# Edits to a minibinder against a Halanaerobium phosphohydrolase domain protein

The target is a phosphohydrolase domain-containing protein from Halanaerobium saccharolyticum.

Target sequence: MQFPVILVYNKYMEGQVVRLSDSLAYLYHDIQDGIMNDFVTKDEIVSIWKEVSHIENENWFHILIDDVIKFSNGNNIVDFSPELKKAYKALKQIHKDKILGNPKVKEMDDKGAELVGRMFDLLKKYPELLPDTKSNQKKLDENCLERVIVDYIQWLGDQIFEKVLNNYIKRVK

Starting binder sequence: PSRYARRVLLEKIDELAEAKDMSLASKLAIIAVLQRIVERPFADASDPESIRSRDELLEKLQKLRERVEAEARQ

All structures and binding changes described here are computational predictions, not experimental observations.

1. The first mutant carries A25->G in the binder's second helix and D47->L in a loop. The starting design, which serves as the baseline, has no reliable modelled position on the target, so neither residue has known partners. The pair is predicted to be deleterious. The mutant also lacks a reliable position; glycine may loosen the helix, but no contacts are available to explain the result.

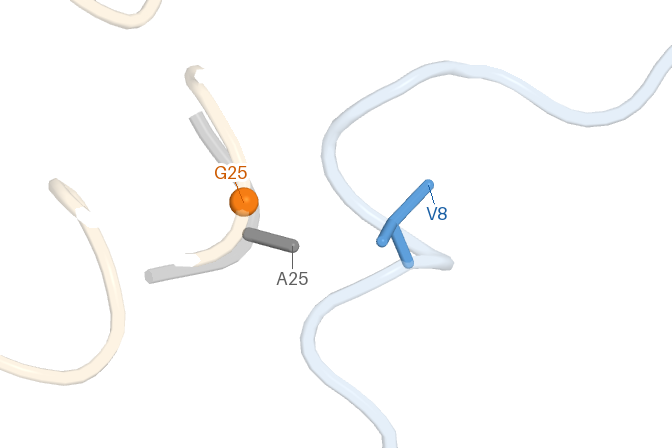
Binder edit A25->G near target V8, with the old side chain in gray, the new one in orange and target residues in blue. The close-ups each come from a single predicted structure, whose polar contacts are dashed; the text follows the consensus of the predictions, so the two can differ.

2. M22->L and S46->N alter binder loop residues, neither with an assignable contact. Predicted binding is weaker. The placement remains uncertain, leaving no structural explanation.

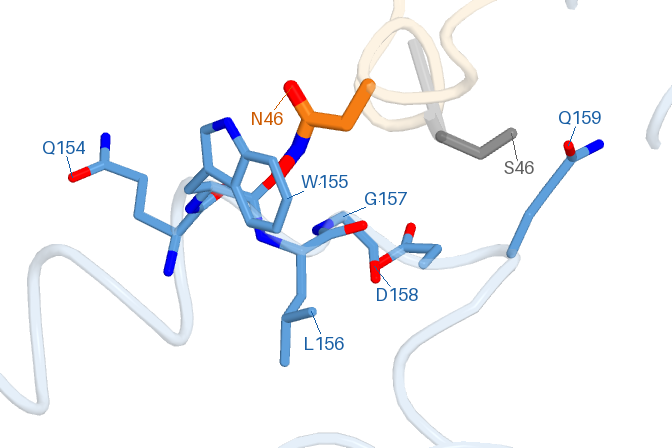
Binder edit S46->N with target residues Q154 to Q159.

3. L34->V shortens a side chain in the binder's second helix, and P48->G removes a proline from the third. Neither has known partners. This mutant is a poorer predicted binder and still has no dependable binding mode. Valine and glycine both tend to disfavor helices, which may contribute.

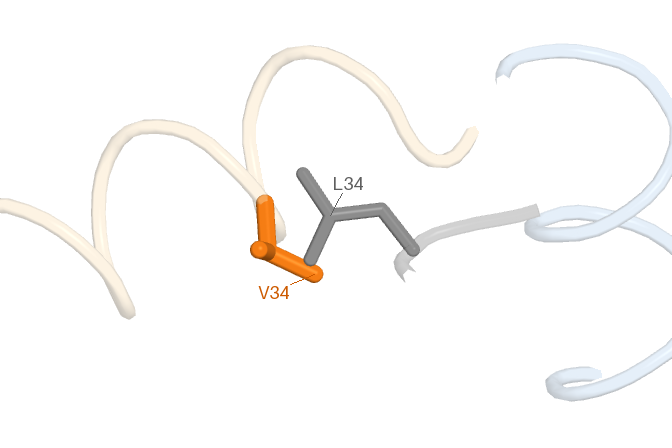
Binder edit L34->V, with the old binder laid onto the new pose and no target residue close enough to draw.

4. M22->F puts an aromatic ring in a binder loop, while L28->H makes a second-helix position more polar. The original contacts are again undefined. The edits are expected to hurt, and with the complex still unresolved, the cause is unclear.

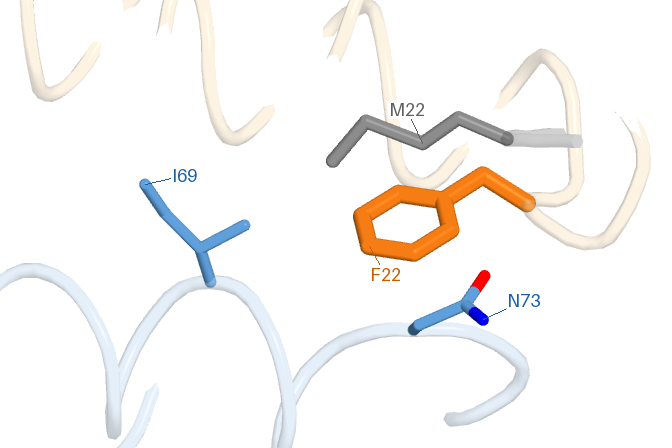
Binder edit M22->F with target I69 and N73.

5. V8->D introduces a charge into the binder's first helix, and S23->Q lengthens a loop residue; neither has established partners. The combination is predicted to be neutral and is not kept. Because neither design docks convincingly, this says little about what a formed interface would tolerate.

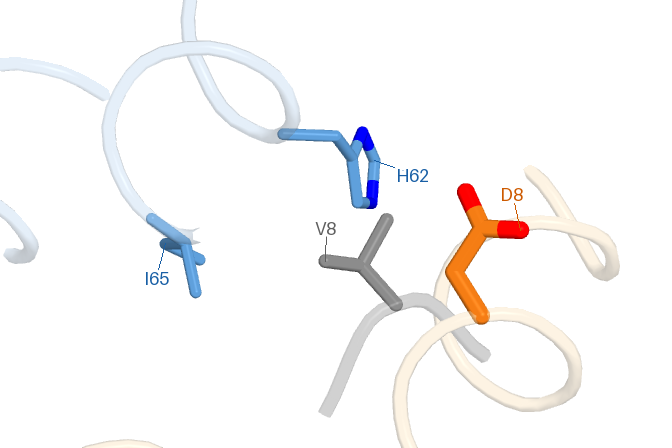
Binder edit V8->D with target H62 and I65.

6. I37->L and P41->M fall one turn apart in the binder's second helix, where contacts are so far undefined. The modelled interaction gets much stronger, and this mutant becomes the baseline. Binder L37 rests against target L24 and A25. Binder M41 lies against target A25, Y28 and F61, and its backbone hydrogen-bonds to target H29. Both side chains plausibly suit this largely hydrophobic patch, and replacing proline may also regularize the helix. Their separate contributions are unknown.

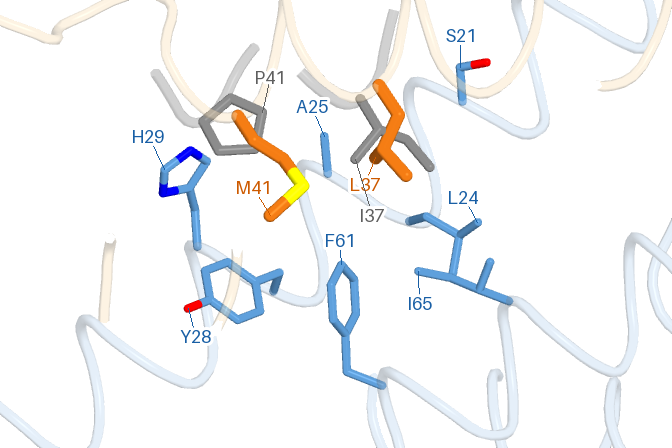
Binder edits I37->L and P41->M with target S21, L24, A25, Y28, H29, F61 and I65.

7. Y4->L replaces a first-helix ring that touches target F61, and F42->S replaces a second-helix ring with no persistent target partner. The mutant is a poorer predicted binder. Neither new residue holds a contact, although binder A29 now reaches target Y9. Losing the ring at position 4 may cost interface packing, or losing F42 may unsettle the binder's own fold.

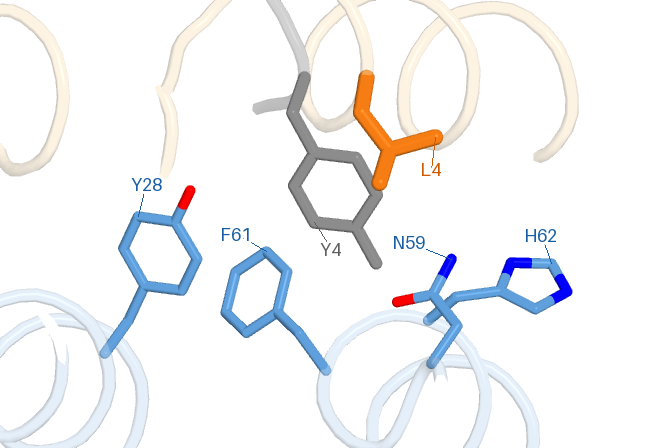
Binder edit Y4->L with target Y28, N59, F61 and H62.

8. D21->L changes a binder loop residue that grazes target N73, and A25->I enlarges a second-helix residue lying against target V8. Predicted binding is essentially unchanged, so the baseline stands. Binder L21 remains marginal, while I25 meets target Y9 and M13 instead of V8. Binder S23 gains a backbone hydrogen bond to target N73, and binder A29 and I30 reach target Y9 and V68, respectively. The extra bulk seems to be accommodated without net benefit.

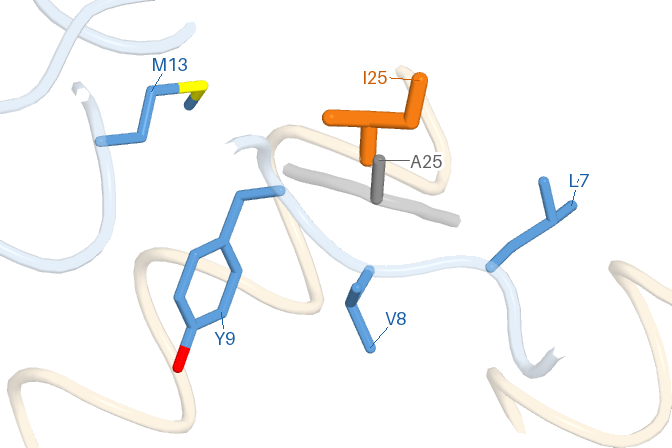
Binder edit A25->I with target L7, V8, Y9 and M13.

9. I30->V trims a second-helix residue in contact with target I69, and A72->Y enlarges a third-helix residue with no lasting target contact. Together they are predicted to be deleterious. Binder V30 still meets target I69, Y72 reaches target V5, and binder D21 forms a backbone hydrogen bond to target N73. These contacts do not explain the decline, though valine may fill the space less completely.

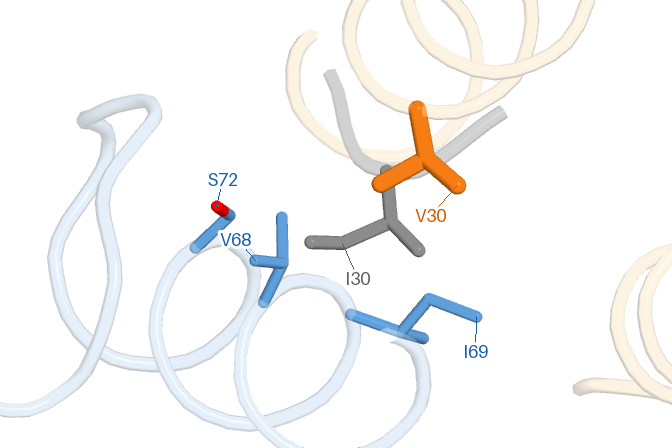
Binder edit I30->V with target V68, I69 and S72.

10. A5->V and E15->L both lie in the binder's first helix. A5 only brushes target Y28, and E15 sits near the similarly charged target D66. Predicted binding is much stronger, and both edits enter the baseline. Binder V5 now nestles against target Y28, while L15 lightly touches target D66 and I69. Binder I30 gains target V68, although binder P1 loses its backbone hydrogen bond to target Y28 and binder Y4 leaves target F61. Relief of charge repulsion and fuller packing against Y28 are both likely contributors, but neither is isolated.

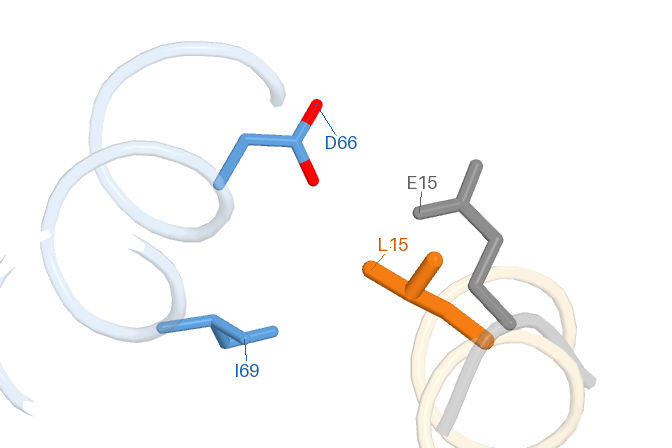
Binder edit E15->L with target D66 and I69.

11. A19->D adds a charge to a binder loop residue with no regular partner, and A29->V enlarges a second-helix residue touching target Y9. The modelled interaction gets weaker. Binder D19 stays unengaged, and V29 meets target M13 instead of Y9. New hydrogen bonds join binder S26 to target N73 and the binder V33 backbone to target S21, and binder L37 reaches target I65. However, binder I30 loses target V68, and binder R36 loses its hydrogen bond to target S21. The larger residue at position 29 may displace the helix.

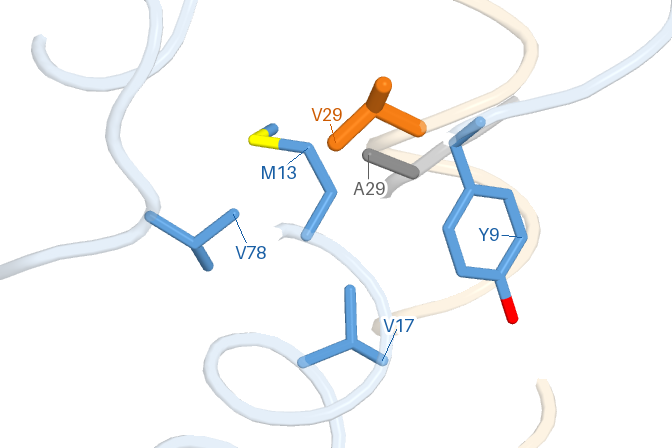
Binder edit A29->V with target Y9, M13, V17 and V78.

12. A29->K and R40->I change the binder's second helix. A29 touches target Y9, while R40 forms a salt bridge with target D22 and leans on target A25. The pair is expected to hurt. Binder I40 contacts target S21, D22, A25 and Y26 but cannot form the salt bridge. Like valine, K29 shifts to target M13, and the hydrogen bond to target S21 again passes from binder R36 to the V33 backbone. The repetition suggests that position 29 prefers a small residue, though the lost charge pair could also explain the outcome.

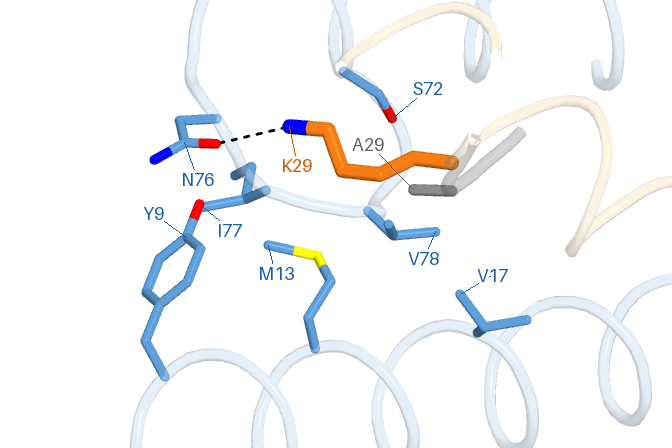
Binder edit A29->K with target residues including Y9, M13, V17 and V78.

13. L15->M replaces the first-helix residue that skims target D66 and I69, and A32->R replaces a second-helix residue touching target V17. The mutant is predicted to be neutral and is not carried forward. Binder M15 settles against target I69, while R32 keeps target V17, adds Y9 and forms a salt bridge with E14. Binder D21 gains a backbone hydrogen bond to target N73, but binder I30 loses target V68. That loss, or the cost of immobilizing long side chains, may offset the gains.

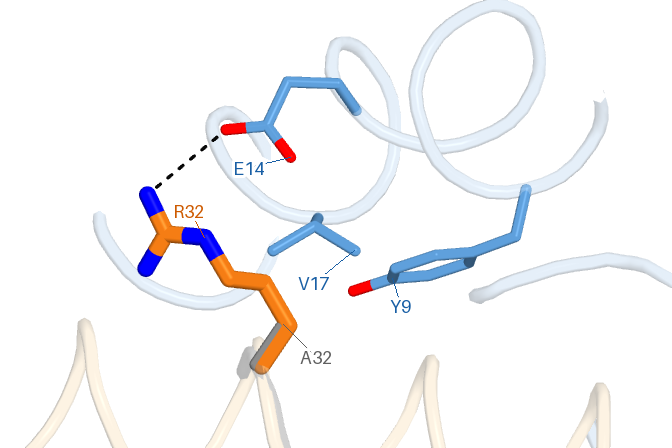
Binder edit A32->R with target Y9, E14 and V17.

14. Y4->F and K12->R are conservative edits in the binder's first helix. Y4 now touches target Y28. K12 lies along target H62, I65 and I69, hydrogen-bonds to H62 and forms a salt bridge with D66. Predicted binding is weaker. Binder F4 retains its contact, and R12 keeps the salt bridge but loses target I65 and the H62 hydrogen bond. Binder R36 also loses its hydrogen bond to target S21, while the binder D21 backbone bonds to target N73 and binder L37 reaches target I65. Lysine's shape probably matters alongside its charge, although an effect of F4 cannot be excluded.

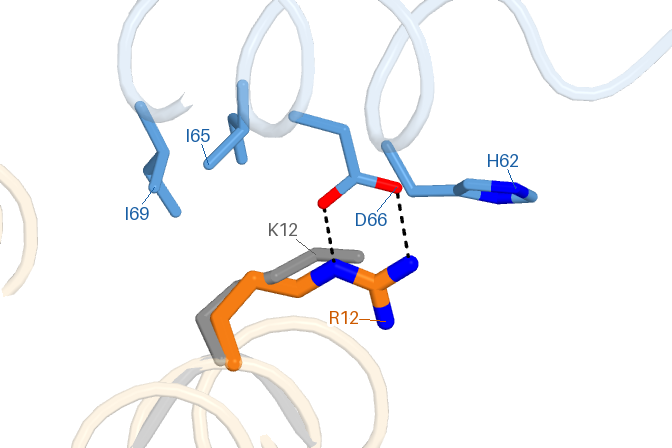
Binder edit K12->R with target H62, I65, D66 and I69.

15. Y4->F, at the contact with target Y28, is paired with M41->W, which replaces the second-helix methionine lying against target A25, Y28 and F61. The result is a much poorer predicted binder. F4 again keeps its contact. Binder W41 touches target Y28 and H29 but misses A25 and F61, and binder R36 loses target V18 and its hydrogen bond to S21. Binder V33, L37 and R40 gain contacts with target S21, I65 and D22, respectively, apparently without compensating. Since the previous mutant shares F4 and declines less, the rigid tryptophan probably fits poorly where methionine can bend into place.

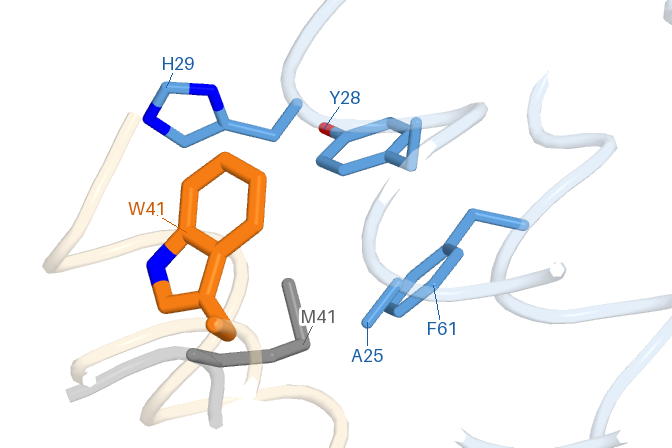
Binder edit M41->W with target A25, Y28, H29 and F61.

The best design is mutant 10, carrying A5->V, E15->L, I37->L and P41->M. It is a much better predicted binder than the starting design, and its interface is modelled with confidence.

Final binder sequence: PSRYVRRVLLEKIDLLAEAKDMSLASKLAIIAVLQRLVERMFADASDPESIRSRDELLEKLQKLRERVEAEARQ

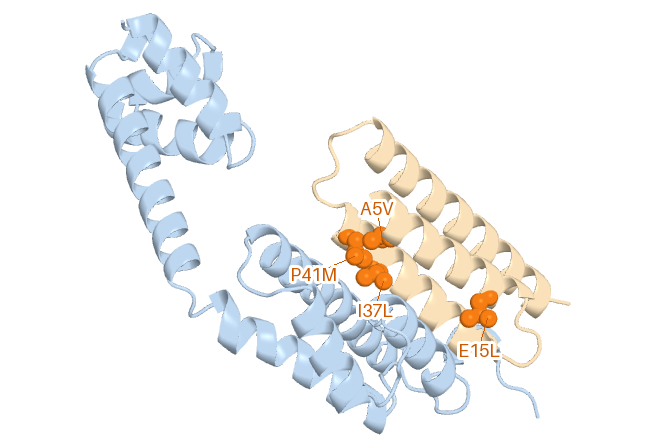
The final complex, with the target in pale blue, the binder in pale orange and side chains that differ from the start as orange spheres.

The predictions favor a binder that lays two helices across the target's helical face. Leucine at binder position 37 and flexible methionine at 41 cover target L24, A25, Y28 and F61. Binder Y4 and V5 also meet target Y28, and binder V8 meets F61 and H62. Hydrophobic contact continues through binder I30, against target V68 and I69, and binder V33, against target V17 and S21.

Near the target's acidic residues, the predictions favor lysine at binder position 12 for D66, arginines at 36 and 40 for D22, and an uncharged hydrophobic residue at 15. Alanine appears preferable at 29, whereas 25 and 32 seem to tolerate larger residues without gain. The features to avoid are proline or tryptophan at 41, a negative charge beside target D66, extra bulk at 29 and loss of the aromatic ring at 4. Each preference is an inference, because every mutant carries paired edits.